# Side-chain replacements in a minibinder for a Corynebacterium acyl carrier protein

The starting design is a 63-residue minibinder that lays two helices against a mostly helical face of its target, the meromycolate extension acyl carrier protein from Corynebacterium.

Target sequence: MSSDFSAALQAHFNSQQEATSPKDSDTYGQLTALIEKVSGVDSESIERDARLADLGISSLALVELTVRAEEAFKVQFDEGTVLNFDTVGDVAAYIDERKD

Starting binder sequence: VSKSFIRWLIRKLEKILEEIERKLRRLRREKGREARREIEELEKEKEKVEELLKILMKKLEKQ

Predicted complex (target, then binder):
Amino acid sequence: MSSDFSAALQAHFNSQQEATSPKDSDTYGQLTALIEKVSGVDSESIERDARLADLGISSLALVELTVRAEEAFKVQFDEGTVLNFDTVGDVAAYIDERKD
Amino acid sequence: VSKSFIRWLIRKLEKILEEIERKLRRLRREKGREARREIEELEKEKEKVEELLKILMKKLEKQ
């Protein structure tokens, strides 16, 4: 009678674990190192779900990050995409998807 | 990168530069170690803004 409930809880926990996909770990590590370089924020303290607005990064550092990331990862950003980024993980996923 | 995105970044840098210049004008009328320290930090930021503007203007030129 309650086995469906247990399966739903199990699927929920598995989904949360998969949200931290190892597929973008190289990109994320490189991105947080770059964030540290332009802003001074400790790269090891940056969490994947950290909001860019909450990192205390100046507008100048964000522009520099964009310029440097295009050079480092060979990806192109546009205004619509940049305006939709919320977290550090969003940026890393975008880069990983396009750095082929 | 699209030309419109490069221009958007240039506008942001120009606004940042305006703010830096406003702060420098105010601080240059003040005396003391704190004002001098702030001037030094703002001059460093200004150099970074100018470097990024140069990079972006070259990118715009290649488009």

All the structures and effects described here are computed predictions about the interface, and none has been measured.

On the binder's first helix, Phe5 and Trp8 lie against the target around Glu79 and Val82, Leu9 and Leu13 meet Val63, and Ile16 covers Ser59 and Leu60. From the second helix, Glu45, Lys48 and Val49 also gather around target Leu60, while Leu52 and Leu56 rest on Val67. Binder Lys48 and Glu51 form salt bridges with target Glu64 and Arg68, respectively.

Each mutant is compared with the parent sequence, meaning the best design up to that point. Replacements are always in the binder.

## F5L + E51Q + I55M

In the parent, Phe5 contacts target Thr66, Phe77, Asp78, Glu79 and Val82. Glu51 pairs with Arg68, and Ile55 only grazes Val67, Arg68 and Glu71. This mutant is predicted to impair binding.

Leu5 keeps the ring's partners except Thr66, and Gln51 has no lasting contact. Met55 settles against Val67 and binder Trp8 picks up Leu83, but these gains apparently fall short. The lost salt bridge or the smaller residue at position 5 could be responsible.

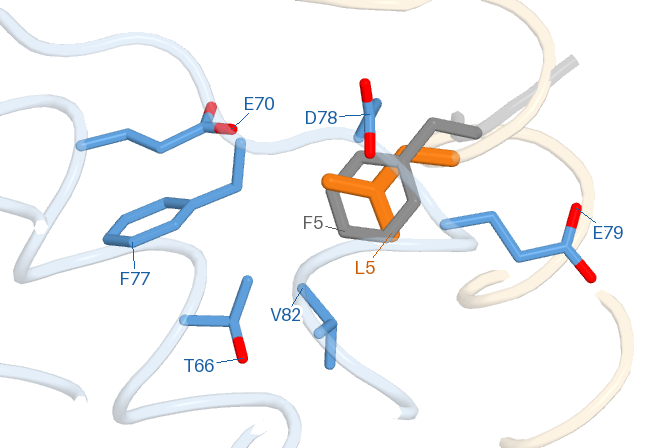
F5L with target Thr66, Glu70, Phe77, Asp78, Glu79 and Val82; close-ups show the old side chain in gray, the new in orange and target residues in blue. These views use one predicted model apiece and draw its polar contacts as dashes; only those that persist from model to model count as bonds in the text.

## S4A

Ser4, early in the first helix, makes no consistent contact with the target. Predicted binding is essentially unchanged with alanine. The new residue does not engage the target either, so the hydroxyl seems dispensable.

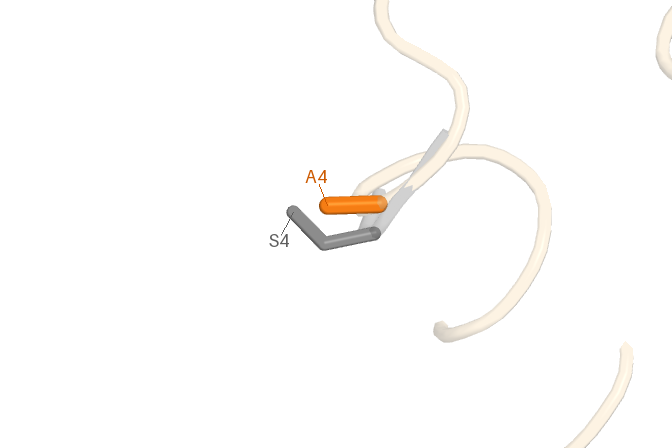
S4A, with no target residue near enough to draw.

## K12A + E45V + E51F

Lys12 brushes target Val63, Glu45 leans on Leu60, and Glu51 forms the salt bridge to Arg68. By the model, the mutant is far less likely to bind.

It has no reliable placement on the target, so new contacts cannot be read. Phenylalanine cannot replace the charge pairing with Arg68, and valine is a poorer helix former than glutamate. Either may matter, as may the loss of Lys12.

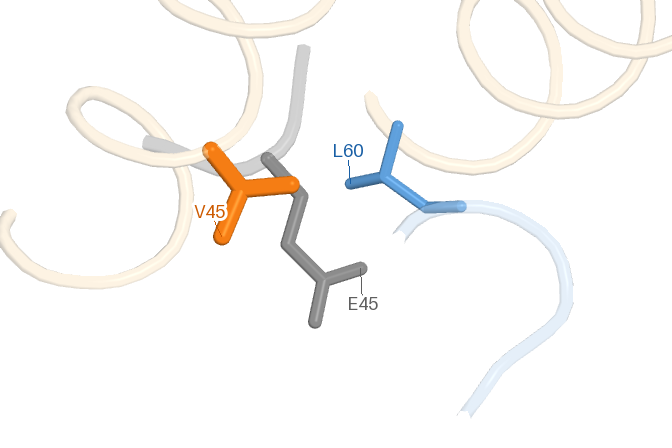
E45V beside target Leu60.

## F5Y + E45A + I55V

Phe5 occupies the patch formed by target Thr66 and Phe77 through Val82, Glu45 touches Leu60, and Ile55 skims the area around Val67. Together the replacements leave predicted binding about where it was, and the parent is kept.

Tyr5 gives up Thr66 but holds the other contacts and hydrogen bonds to Glu70, while binder Trp8 gains Leu83. Ala45 and Val55 make only glancing contact. Small gains and losses may be cancelling.

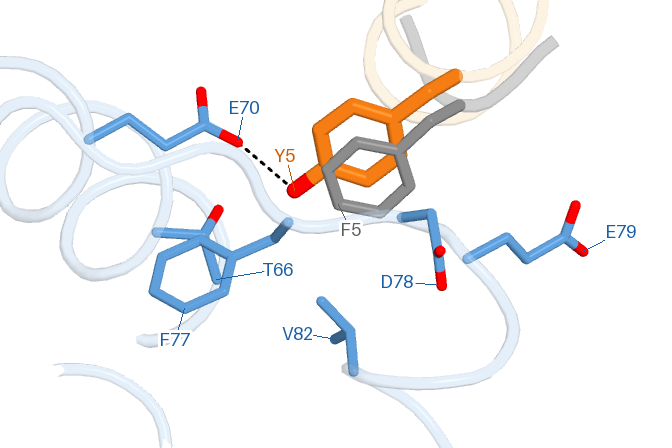
F5Y among target Thr66, Glu70, Phe77, Asp78, Glu79 and Val82.

## L13E + L52N + I55E

Leu13 sits on target Val63 and Leu52 on Glu64 and Val67, with Ile55 at the fringe. The combination is predicted to impair binding severely.

The model finds no dependable binding mode. Polar groups pressed against valines would lose their water without gaining hydrogen bonds, and the added negative charge approaches an already acidic surface. Both are plausible causes, though no replacement is isolated.

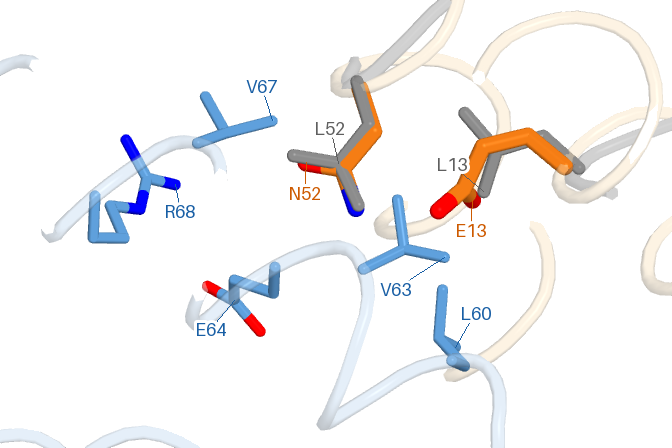
L52N and L13E laid onto the parent's pose, with target Leu60, Val63, Glu64, Val67 and Arg68.

## L13V + I16Q + L52V

Leu13, Ile16 and Leu52 form much of the nonpolar middle of the interface, meeting target Val63, Ser59 and Leu60, and Glu64 and Val67, respectively. Binding becomes much less likely in the model.

No trustworthy complex emerges. Valine is nonpolar but shorter than leucine and may not reach across the interface, while glutamine brings a polar amide next to Leu60. The damage could come from any of them.

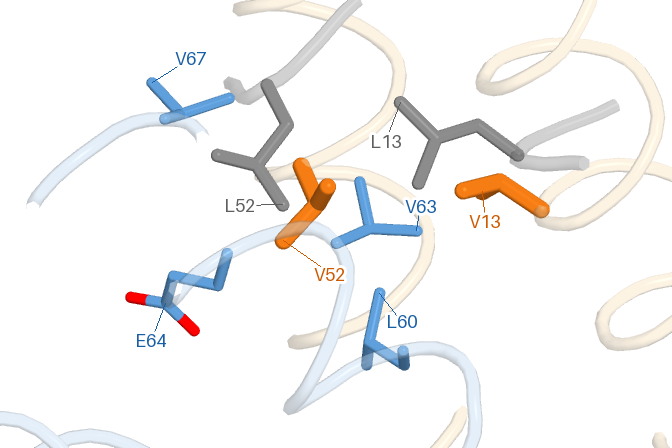
L52V and L13V with target Leu60, Val63, Glu64 and Val67.

## I16S

Here only Ile16 changes, the residue covering target Ser59 and Leu60. Serine is predicted to impair binding sharply, and the binder's position becomes uncertain. A small polar side chain probably leaves Leu60 poorly covered. This also suggests that losing Ile16 could have been enough to explain the previous result.

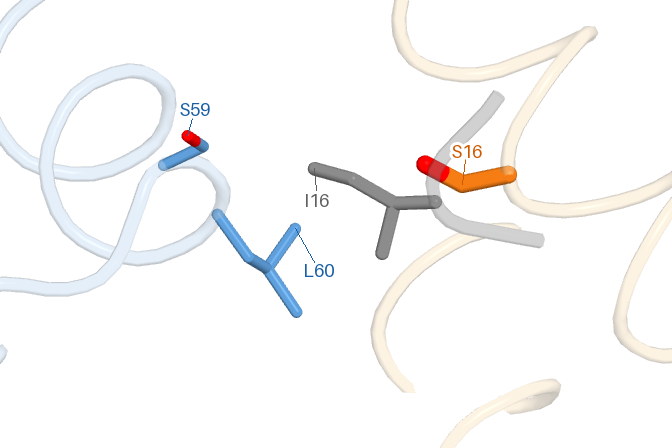
I16S next to target Ser59 and Leu60.

## L24K

Leu24 lies farther along the first helix, clear of the target. The mutant is about as likely to bind as the parent, by the model. Lys24 also stays out of contact, which presumably explains why such a large chemical change is tolerated.

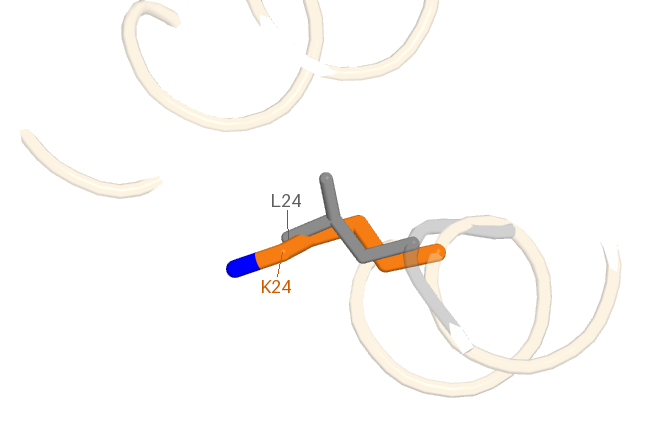
L24K, with no target residue within drawing range.

## W8H

Trp8 hydrogen bonds to target Glu79 and rests against both Glu79 and Val82. Histidine has little effect on predicted binding, and the parent stays.

His8 makes no persistent contact, so the tryptophan's interactions appear to be expendable. A large side chain at the interface is not necessarily an anchor.

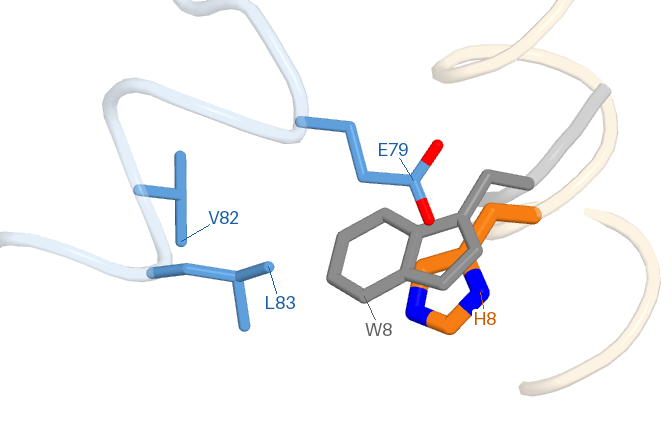
W8H near target Glu79, Val82 and Leu83.

## L56H

Leu56, on the second helix, makes a nonpolar contact with target Val67. The model rates the histidine mutant far less likely to bind and cannot place it with confidence. A flat, polar imidazole is probably a poor match for the valine's methyl groups, in both shape and chemistry.

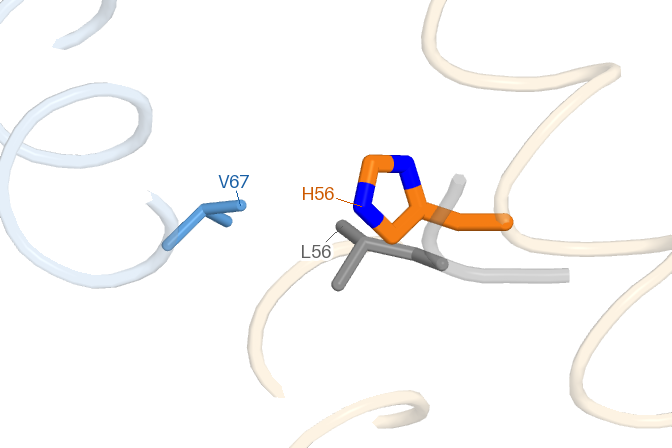
L56H beside target Val67.

## V49L

Val49 is one of the binder residues surrounding target Leu60. Leucine, just one carbon larger, is predicted to impair binding heavily.

No well-defined complex remains to inspect. Since both side chains are nonpolar, the likely issue is shape: leucine reaches farther and may crowd Leu60 or the binder's own neighboring residues.

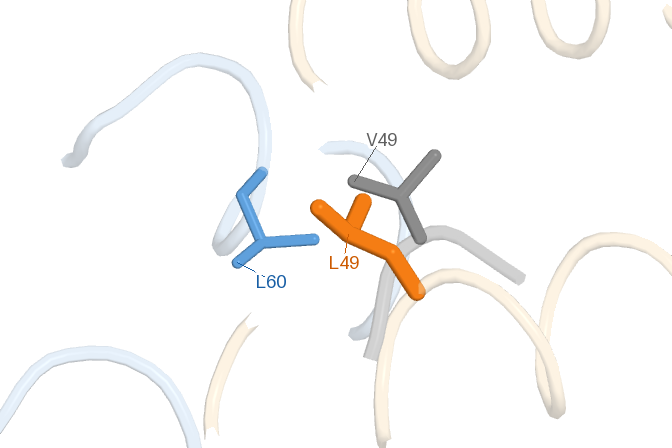
V49L beside target Leu60.

## L56F

This time Leu56, the partner of target Val67, becomes a nonpolar aromatic residue. Predicted binding falls steeply, and the docking is unreliable.

Taken with L56H, this suggests that polarity is not the whole explanation. Both rings may simply fit badly in a space that suits a branched aliphatic side chain.

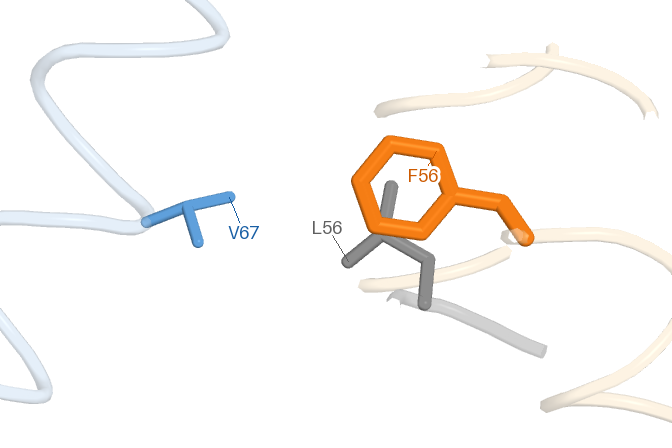
L56F next to target Val67.

## L13M

Leu13 rests against target Val63, and methionine offers similar bulk without the branch. The replacement is predicted to impair binding, though less drastically than those at positions 49 and 56.

The arrangement on the target is again uncertain. Leucine's shape may suit Val63 better than a flexible chain does, which would also fit the earlier mutants carrying valine or glutamate here.

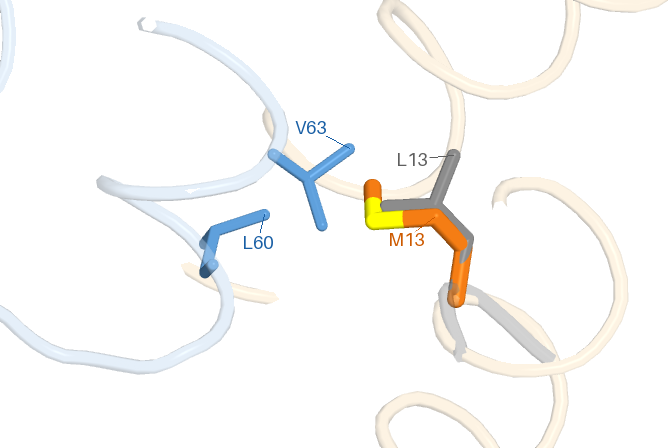
L13M with target Leu60 and Val63.

## S2R + M57E + K59R

Ser2 and Met57 have no regular target partners, and Lys59 only just reaches target Glu70. This set is predicted to improve binding, and it becomes the parent sequence.

Arg2 forms a salt bridge with Glu70, lies against Gln76 and hydrogen bonds to the backbone of Phe77. Arg59 also pairs with Glu70 and hydrogen bonds to the backbone of Val67. Glu57 stays out of contact, and binder Trp8 loses its hold on Glu79.

Arginine's long reach and multiple hydrogen-bond donors suit a surface of carboxylates and backbone carbonyls. The arginines are therefore the likely source of the gain, although no replacement is tested alone.

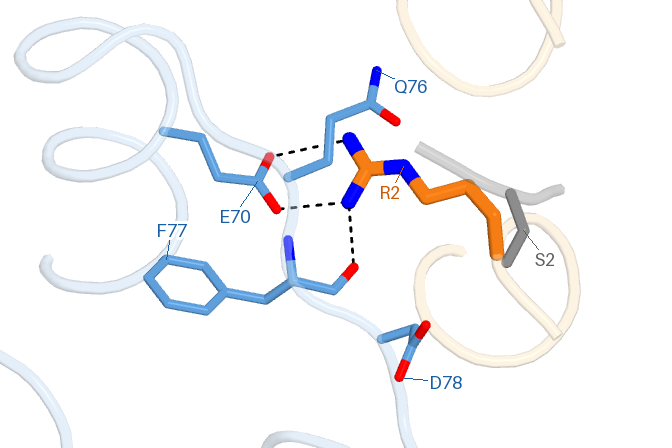
S2R with target Glu70, Gln76, Phe77 and Asp78.

## K12T

In the new parent, Lys12 has no stable contact with the target. Threonine makes no appreciable difference to predicted binding and is not carried forward. Thr12 does touch target Val63, but that extra contact seems to add little.

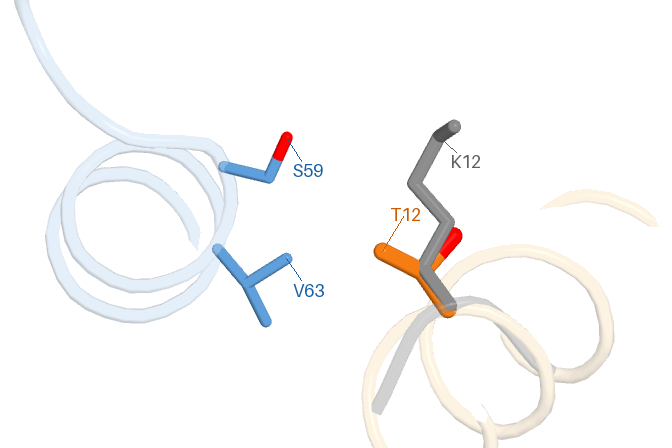
K12T near target Ser59 and Val63.

## V1S

Val1, at the binder's N-terminus, now only brushes target Asp78. With serine, the binder is more likely to bind by the model, so V1S joins the parent sequence.

Ser1 touches Asp78 just as lightly, and binder Lys12 comes to rest on Val63. These contacts do not clearly explain the gain. A small polar residue may simply suit an exposed helix start better.

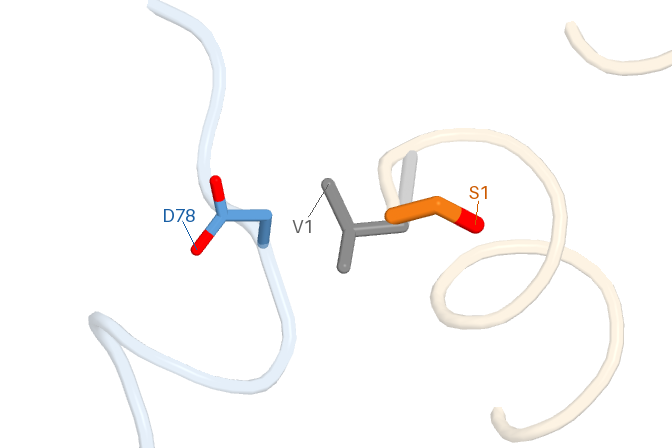
V1S beside target Asp78.

## S4T

Ser4 makes marginal contact with target Glu79 in this parent. Predicted binding holds level with threonine, so serine stays. Thr4 is just as peripheral, and, as with S4A, the position seems indifferent to small changes.

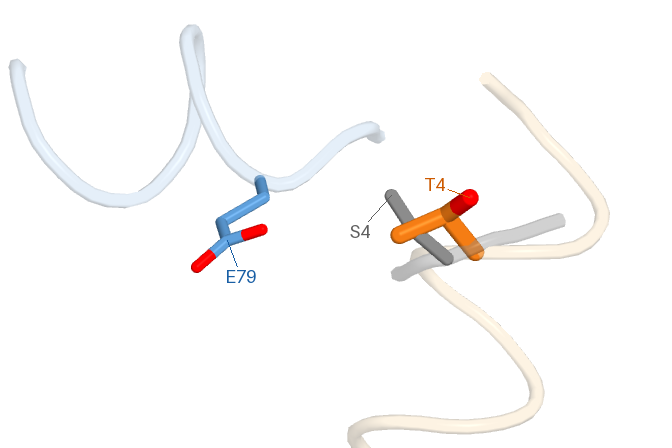
S4T near target Glu79.

## E45D

Glu45 lies against target Leu60, and aspartate keeps its charge on a shorter chain. The replacement is predicted to improve binding and is carried forward.

Asp45 still contacts Leu60, so the contacts give no clear reason for the gain. Alanine was tolerated here in combination, which suggests that glutamate's full length is not needed.

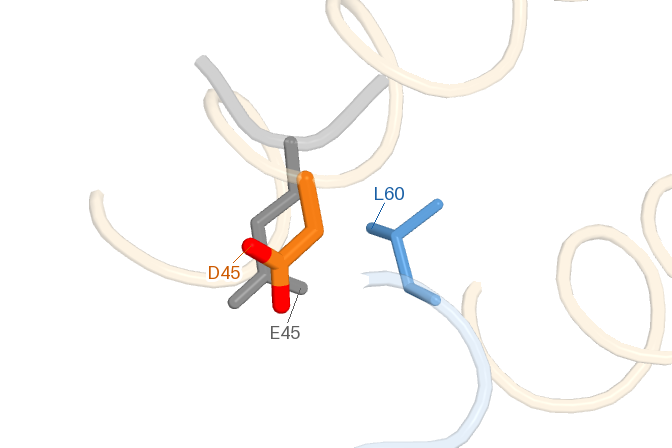
E45D beside target Leu60.

## The final design

The best design overall carries V1S + S2R + E45D + M57E + K59R. By the model it is far more likely to bind than the starting design, and its interface is predicted with confidence.

Final binder sequence: SRKSFIRWLIRKLEKILEEIERKLRRLRREKGREARREIEELEKDKEKVEELLKILEKRLEKQ

The nonpolar center keeps its original residues, with Arg2 and Arg59 now converging on target Glu70. In this complex, binder Trp8 lies against Glu79, Val82 and Leu83, and Leu9 meets Thr66.

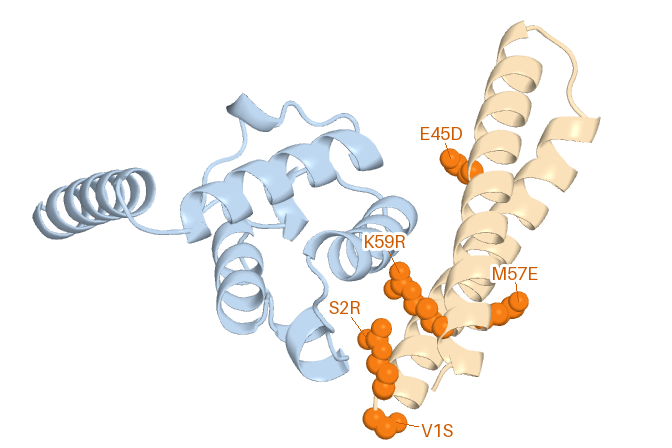
The final complex, with the target in pale blue, the binder in pale orange and side chains that differ from the start as orange spheres.

## What this target wants from a binder

The predictions favor closely fitted aliphatic side chains along target Leu60, Val63 and Val67. On this binder, that means Leu13, Ile16, Val49 and Leu56, each sensitive to replacement on its own. Leu52 probably belongs with them, though it changes only in combinations. Avoid polar residues in this strip, and do not assume that a larger or more flexible nonpolar one will fit.

At the patch around target Phe77 and Val82, an aromatic residue at binder position 5 looks the safer choice, on evidence from combined mutants only. Around the rim, the predictions favor complementary charge: arginines at positions 2 and 59 for target Glu70 and nearby backbone carbonyls, with Lys48 retained opposite Glu64. Glu51 is worth keeping opposite Arg68, since both mutants lacking it are predicted to impair binding, although its role is never isolated.

Serine at position 1 and aspartate at position 45 are also favored, for less obvious reasons. Binder positions 4, 8, 12 and 24 tolerate the single replacements tried, with no predicted gain or loss.